# Fitting an antibody to the glycerotoxin WSC domain

The surface this antibody covers pairs an acidic strand with a short helix and neighbouring loops. It belongs to the WSC domain of glycerotoxin paralog 1 from Glycera tridactyla. Nothing here has been made or tested; structures and binding effects alike are computed.

Target sequence: VGTSLGCYTTSSMASWEDYTLDDGRATTCNQICLQAGYDYFGIQASDKCWCGQKPPVEKVGDGECSTVCVNQANILCGSATTANIYQVYRDR

Starting antibody Fv: VH: QLQLQESGPGLVKPSETLTLTCTVSGGLLLLKGFLNVWIRQPPGKGLEWIGHIDYSRSTNYNPSLKSRVTVSVDTSKNQFSLKLNSVAATDTALYYCARENHSDSSRRVRIWGQGTLVTVSS VL: QSALTQPASVSGSPGQSITISCTGTSSNIGYGYGVSWYQQHPGKAPELMIYKDSVRLSGVSDRFSGSKSGNTASLTISGLQAEDEADYYCSSVDINDRLVFGGGTKLTVL

This is the structural model for those sequences.
Amino acid sequence: VGTSLGCYTTSSMASWEDYTLDDGRATTCNQICLQAGYDYFGIQASDKCWCGQKPPVEKVGDGECSTVCVNQANILCGSATTANIYQVYRDR
Amino acid sequence: QLQLQESGPGLVKPSETLTLTCTVSGGLLLLKGFLNVWIRQPPGKGLEWIGHIDYSRSTNYNPSLKSRVTVSVDTSKNQFSLKLNSVAATDTALYYCARENHSDSSRRVRIWGQGTLVTVSS
Amino acid sequence: QSALTQPASVSGSPGQSITISCTGTSSNIGYGYGVSWYQQHPGKAPELMIYKDSVRLSGVSDRFSGSKSGNTASLTISGLQAEDEADYYCSSVDINDRLVFGGGTKLTVL
């Protein structure tokens, strides 16, 4: 996965789709959103994968996404109310 | 991007078994959040869900067909298949394989194959 | 018989708005995965237009809108155009985790 686009409130992600993420891996969430046809993904609380077409609108400070991802060190996995947002990586 | 292609016979005799295969390209056959689905459409008629198989190989089927239908996967070929036993003229239809998005809050059939016509005739 | 009821046909003139209804029960439309709408032109596979009652798929014109009230969903097409002439199907998931379709509606543009 690439560099985080920041931490966003999930209340501002009403048009996004959510999936349960069993392995806590950002790379798995990237695959889900890629195959679902989305351009962005977000990780919330290490167990929820969000997919969206456009970046969300309500950005908050990175400290609001304080959960460290269970299976990917140095990656923030959001919180109960926030998600850490990335652009979906596409193969060339 | 993910694409689906049906293959199988166009003509099947009554009482025999119809076997169709769907080849998945440009994506993973089994991925949590997605279902591999069979849907059919008799000529000039509406859409009928046949069944699906999920990432864990759990299946669910249309009750009207359940006694005759099996959906399975072959991960080595990136394919999933439909087997329909004891076919009759009423099984004549355009058969689609499809990929259904199964998010936590919605389900929808986003990707469809082109469909393959199967005629049941003596 | 289809689990979801749609009118067999609807028609309208270019520029008008039309609405296609889709009625089910609390065990399907009322269950909670939302209603999807598909457009099927002759000789082609169906194409997803709307899901979760009102969410348009990327690339679908904003002339298409969806809504749901109780156990009835509606697809509205405004500014009707000749290329909108097609068959339209609604779908939902029922309480047994099974996909169900409406019987389809043929839209004619006069």

H: and L: mark the binder's heavy and light chains, and unprefixed residues are the target's. Numbering is sequential along each chain. Each design modifies the working design, the best so far, which is initially the starting antibody.

## 1. H:G33M and H:R110L

H:G33 grazes Y19, while H:R110 rests on A36 and hydrogen-bonds to its backbone. Say we introduce H:G33M and H:R110L. Gain, loss, or no real change in binding?

Prediction: Loss, so neither swap stays. Methionine meets Y19 and I32, but leucine makes no lasting contact, and H:L31 and H:F34 leave I32. The methionine may crowd its neighbours.

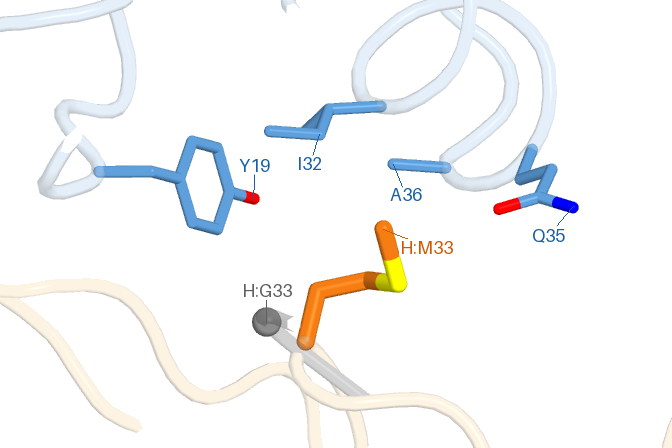
H:G33M near Y19, I32, Q35 and A36, with the old side chain gray, the new orange and target residues blue. Throughout, dashed lines are the polar contacts of just the one model drawn; some don't hold up in repeat predictions, and the text doesn't count them.

## 2. H:H102N and H:D104P

H:H102 brushes Y19. H:D104 pairs backbones with D18, hydrogen-bonds to T20 and salt-bridges K48. Imagine a version with H:H102N and H:D104P. How would its affinity compare?

Prediction: Lower than the working design's. Asparagine still brushes Y19, and proline touches only Y19. Proline has neither a backbone NH nor a polar side chain, which plausibly loosens the hold on the strand.

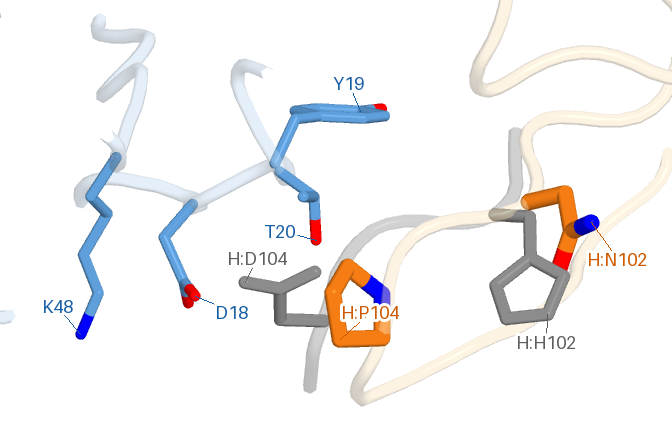
H:D104P and H:H102N with D18, Y19, T20 and K48.

## 3. H:G33F, H:R99S and H:S106H

H:G33 skims Y19, while H:R99 hydrogen-bonds to Q35 and H:S106 to E17. In which direction do H:G33F, H:R99S and H:S106H push binding?

Prediction: It stays about level, and the working design stands. Those hydrogen bonds disappear, but phenylalanine settles against Y19 and I32, perhaps compensating.

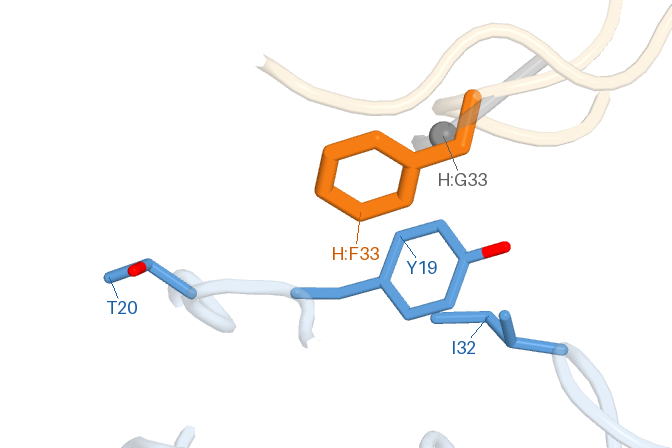
H:G33F with Y19, T20 and I32.

## 4. H:G33M

Lacking a side chain, H:G33 in CDR-H1 hardly reaches Y19. How would H:G33M alone change the interaction?

Prediction: It would weaken it. Methionine contacts Y19, I32, Q35 and A36, but the antibody shifts and H:K32 loses its salt bridge to D22. Accommodating methionine seems to cost more than its contacts return.

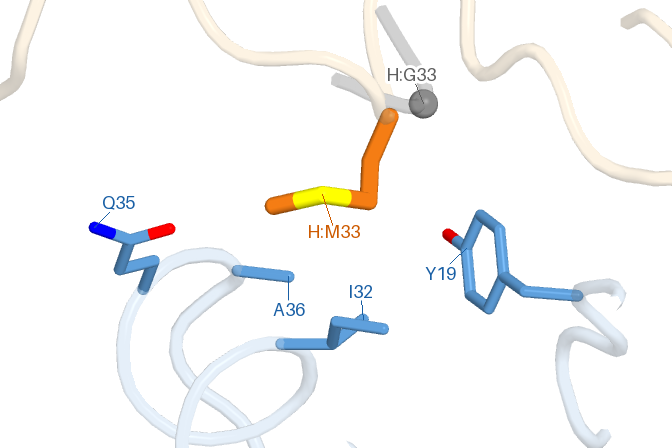
H:G33M with Y19, I32, Q35 and A36, the old binder overlaid on the new pose.

## 5. H:K32Y, H:S103F and L:Y51K

H:K32 salt-bridges D22, H:S103 hydrogen-bonds to E17 beside Y19, and L:Y51 hydrogen-bonds to Y38. How does a design with H:K32Y, H:S103F and L:Y51K measure up?

Prediction: It probably falls far short of the working design. Its placement is too uncertain to read contacts. Each swap replaces a polar partner of the target, so any could be responsible.

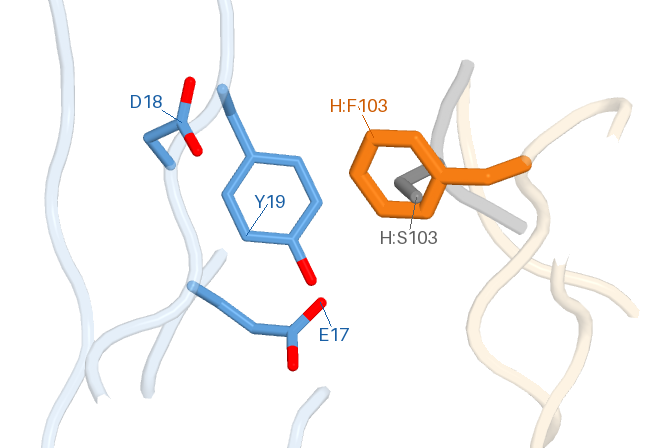
H:S103F with E17, D18 and Y19, the old binder overlaid on the new pose.

## 6. H:F34L and H:D104K

H:F34 covers I32, Q35 and A36. H:D104 salt-bridges K48 but lies near the similarly charged D18. Would H:F34L with H:D104K bring gain, loss, or no real change?

Prediction: Loss. Lysine salt-bridges D18, yet faces the positive K48 and gives up hydrogen bonding to T20, while leucine misses I32. Reversing the charge may simply trade one repulsion for another.

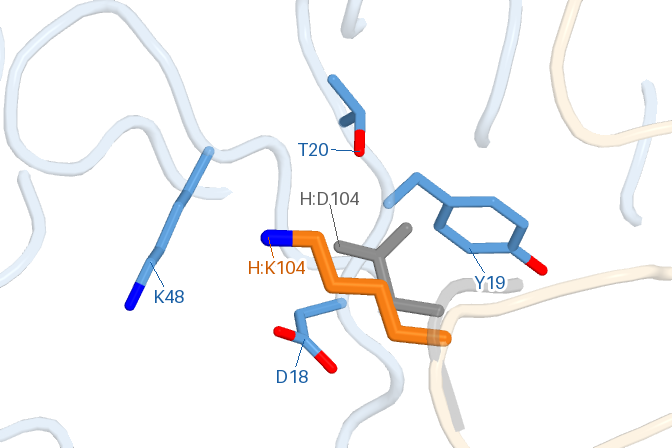
H:D104K with D18, Y19, T20 and K48.

## 7. H:L31T and H:D104L

H:L31 leans on the helix at Q31, I32 and Q35, and H:D104 bonds with D18, T20 and K48. With H:L31T and H:D104L, how would affinity compare?

Prediction: Far lower, with no dependable binding arrangement. Leucine's side chain cannot hydrogen-bond and threonine offers less hydrophobic surface, so both strand and helix contacts may suffer.

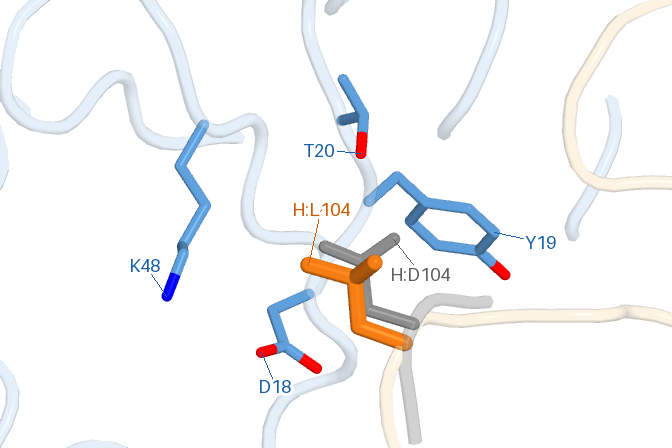
H:D104L with D18, Y19, T20 and K48.

## 8. H:D104P and H:R108Y

H:D104 lies along D18, Y19 and T20, while H:R108 salt-bridges E17 and hydrogen-bonds to Y38. Which way do H:D104P and H:R108Y push binding?

Prediction: Downward. Tyrosine keeps the Y38 bond without the salt bridge, and proline merely skims the strand. As in design 2, lost strand bonding is a likely contributor.

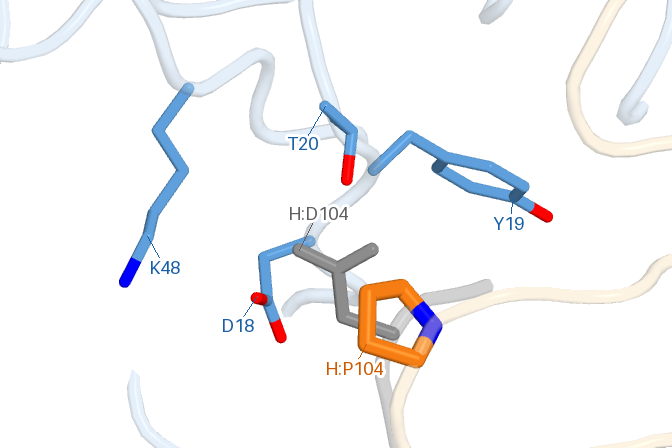
H:D104P with D18, Y19, T20 and K48.

## 9. L:Y51N

The framework residue L:Y51 hydrogen-bonds to Y38. How would L:Y51N change the interaction?

Prediction: It likely wouldn't, and the starting antibody remains the working design. Asparagine only grazes E17. The Y38 bond appears dispensable, or is offset by new contacts such as H:N101 with A36.

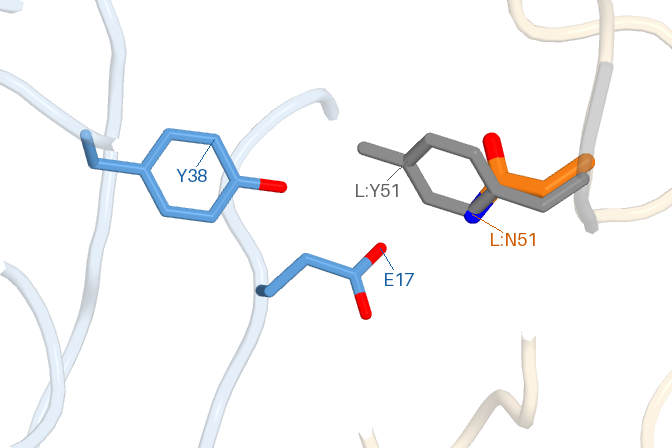
L:Y51N with E17 and Y38.

## 10. H:E100Q, H:D104N and L:Y31G

H:E100 and L:Y31 make no lasting target contact, while H:D104 sits near both D18 and K48. How does a design with H:E100Q, H:D104N and L:Y31G fare?

Prediction: It probably does slightly better, and becomes the working design. Asparagine loses the K48 salt bridge but keeps the backbone pairing and hydrogen-bonds to D18 and T20. The other new residues stay off the target. Shedding negative charge near an acidic strand may help, though no single swap can be credited.

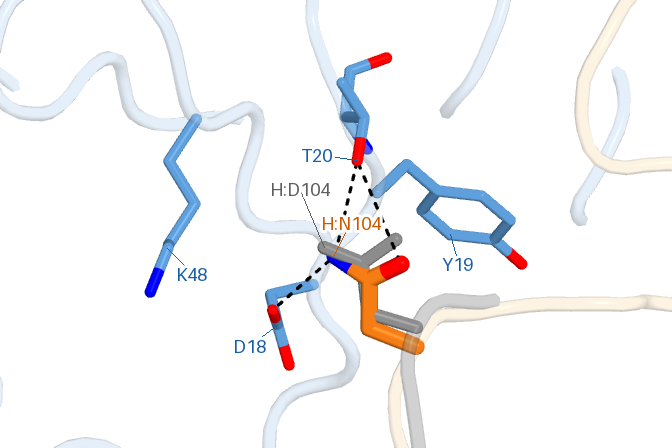
H:D104N with D18, Y19, T20 and K48.

## 11. H:S103Y, L:K52Y and L:V55H

H:S103 nestles against E17 and Y19, L:K52 hydrogen-bonds to the A14 and W16 backbones, and L:V55 touches S15. Say we make H:S103Y, L:K52Y and L:V55H. Gain, loss, or neither?

Prediction: A large loss. The antibody cannot be placed reliably. The new rings may be too bulky here, but there are no trustworthy contacts to check.

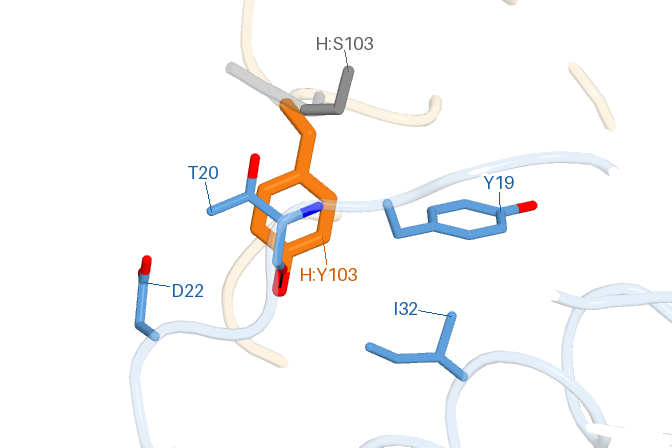
H:S103Y with Y19, T20, D22 and I32, the old binder overlaid on the new pose.

## 12. H:L28I and L:L57P

H:L28 rests on Q31 and bonds through its backbone to Q35, while L:L57 brushes Q53. Imagine adding H:L28I and L:L57P. How would affinity compare?

Prediction: Higher, and both swaps carry forward. Isoleucine keeps leucine's contacts and also presses against Q35, which gains hydrogen bonds from H:R99 and H:R110. Proline has no consistent target contact. A closer helix fit may explain the gain, with either swap contributing.

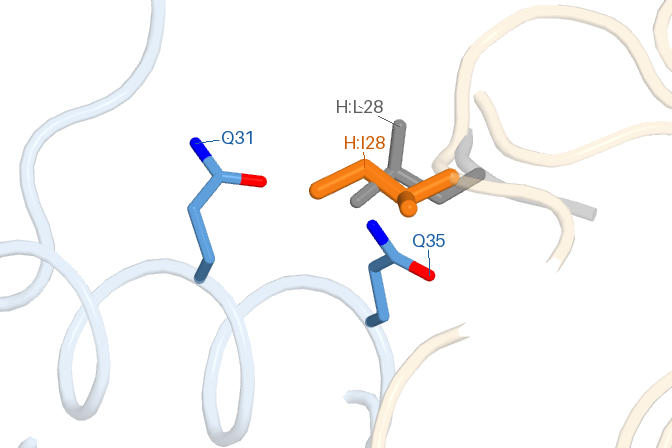
H:L28I with Q31 and Q35.

## 13. H:R108H

H:R108 now salt-bridges E17 and hydrogen-bonds to Y38 and the A36 backbone. In which direction does H:R108H push binding?

Prediction: Upward, so the swap joins the working design. Histidine simply lies against E17, but H:N101 gains a hydrogen bond to E17 and H:S105 to D18. The shorter side chain may let CDR-H3 settle along the strand.

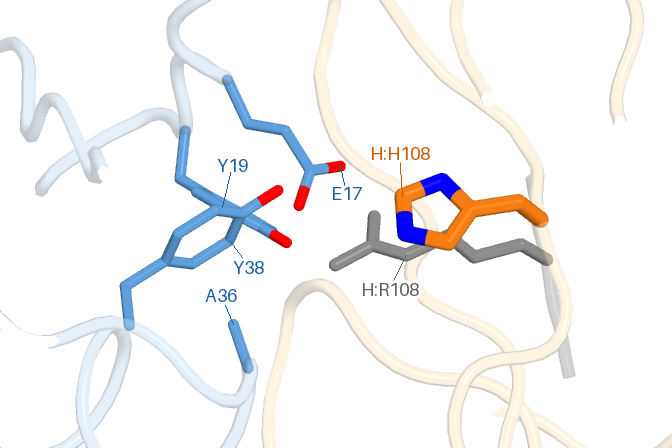
H:R108H with E17, Y19, A36 and Y38.

## 14. L:R56H

The backbone of L:R56 in CDR-L2 hydrogen-bonds to Q53. How would L:R56H change the interaction?

Prediction: Hardly at all, so arginine stays. Both this position and L:S58 lose their bonds to Q53, suggesting that those bonds contribute little.

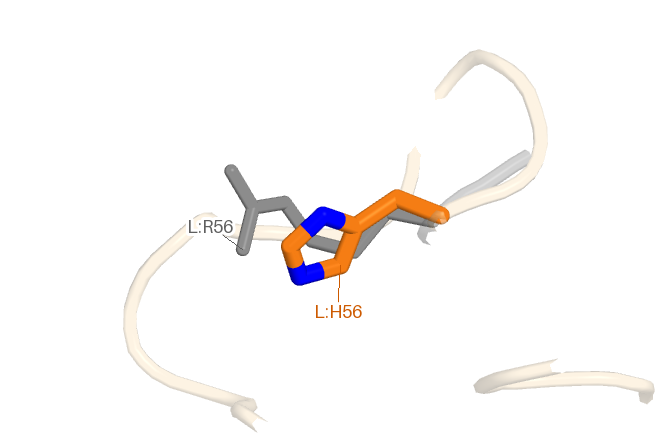
L:R56H, with no target residue near enough to draw.

## 15. H:S105H and L:S58Q

H:S105 hydrogen-bonds to D18, and the L:S58 backbone to Q53. How does a design with H:S105H and L:S58Q measure up?

Prediction: It probably underperforms the working design. Histidine keeps the D18 bond and adds packing, while glutamine rests on Q53 without the backbone bond. Since design 14 tolerates losing the Q53 bonds, these contacts leave the decline unexplained.

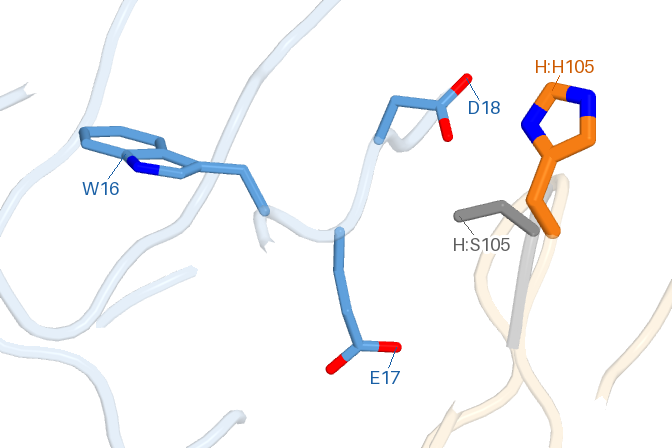
H:S105H with W16, E17 and D18.

## 16. L:G31D

L:G31 in CDR-L1 has no regular contact with the target. Say we engineer in L:G31D. Gain, loss, or no real change?

Prediction: No real change, and glycine stays. Aspartate also finds no partner, probably lying too far away to matter.

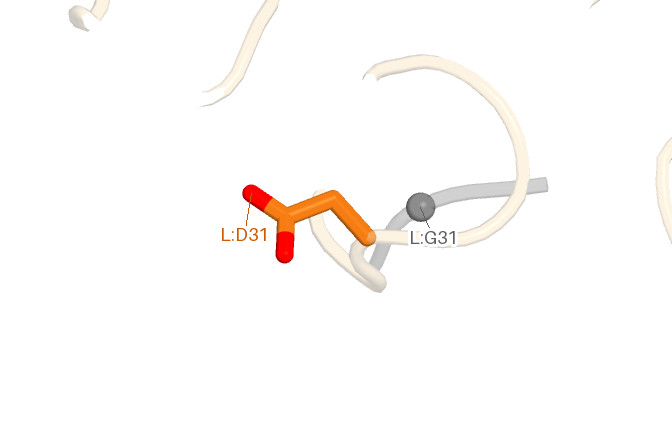
L:G31D, with no target residue within drawing range.

## 17. L:S58Y

L:S58 reaches Q53 through a backbone hydrogen bond. If a version differs only by L:S58Y, how would its affinity compare?

Prediction: Roughly unchanged, so serine stays. Tyrosine makes the same bond, presumably because a backbone contact depends little on the side chain.

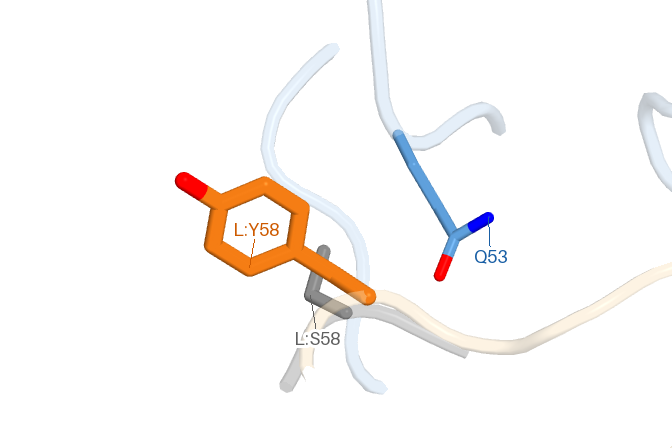
L:S58Y with Q53.

## 18. H:S103K and H:N104Q

H:S103 hydrogen-bonds to E17, and H:N104 to D18 and T20. Which way do H:S103K and H:N104Q push binding?

Prediction: Sharply downward, leaving the antibody's position unresolved. Lysine might complement E17 and glutamine retains an amide, but both are longer. Fit may matter more here than matching chemistry.

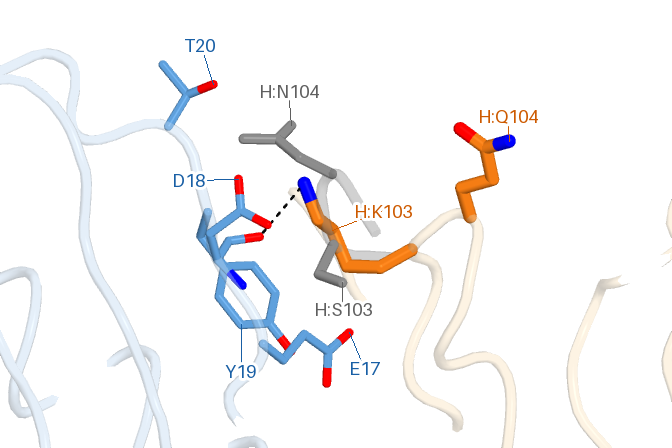
H:S103K and H:N104Q with E17, D18, Y19 and T20.

## 19. H:G33L, H:H108Y and L:R56S

H:G33 grazes Y19, H:H108 rests on E17, and the L:R56 backbone bonds to Q53. How would H:G33L, H:H108Y and L:R56S change the interaction?

Prediction: They would greatly weaken it. Leucine meets Y19 and I32, tyrosine hydrogen-bonds to E17, and serine lets go of Q53. The antibody shifts, breaking the H:I28 bond to Q35 and the H:K32 salt bridge. The resemblance to design 4 makes leucine a suspect, though it is not isolated.

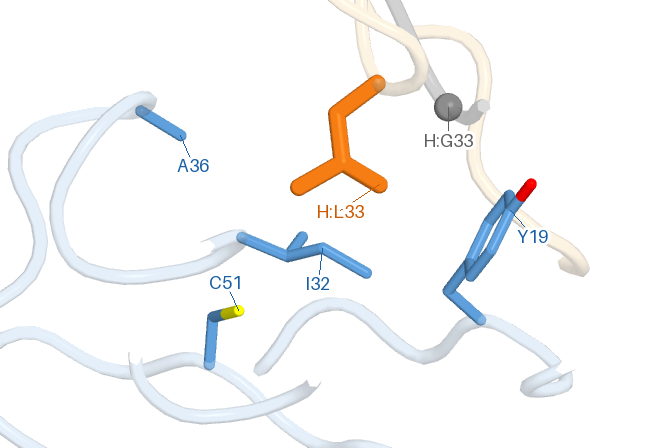
H:G33L with Y19, I32, A36 and C51.

## What this target wants

The overall best is design 13, predicted to bind far better than the start. It carries H:L28I, H:E100Q, H:D104N, H:R108H, L:Y31G and L:L57P.

Final sequence: VH: QLQLQESGPGLVKPSETLTLTCTVSGGILLLKGFLNVWIRQPPGKGLEWIGHIDYSRSTNYNPSLKSRVTVSVDTSKNQFSLKLNSVAATDTALYYCARQNHSNSSRHVRIWGQGTLVTVSS VL: QSALTQPASVSGSPGQSITISCTGTSSNIGGGYGVSWYQQHPGKAPELMIYKDSVRPSGVSDRFSGSKSGNTASLTISGLQAEDEADYYCSSVDINDRLVFGGGTKLTVL

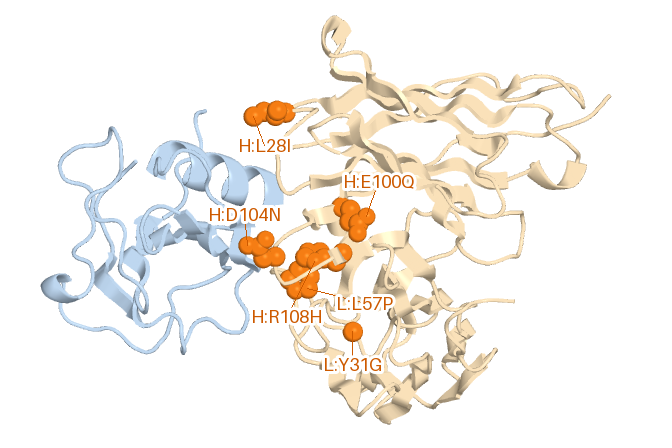
The final complex, target pale blue and binder pale orange, with side chains that differ from the start as orange spheres.

Along the strand from E17 to T20, the predictions favor compact, neutral, polar side chains in CDR-H3: H:N101, H:S103, H:N104 and H:S105. They also prefer H:H108 to arginine, the only gain traced to a single swap.

On the helix, the favored design uses hydrophobic H:I28, H:L31 and H:F34, flanked by H:K32 pairing with D22 and H:R110 bonding to A36 and Y38. L:K52 holds the A14 and W16 backbones, while L:Y51, L:R56 and L:S58 each tolerate the single swap tried.

The predictions argue against long or aromatic replacements for H:S103, and against proline, leucine, lysine or glutamine in place of H:N104, although all of these come with other swaps. H:G33 is safest left as glycine: methionine alone lowers predicted binding, and phenylalanine only breaks even in combination. Extra packing there seems worth less than preserving the surrounding fit.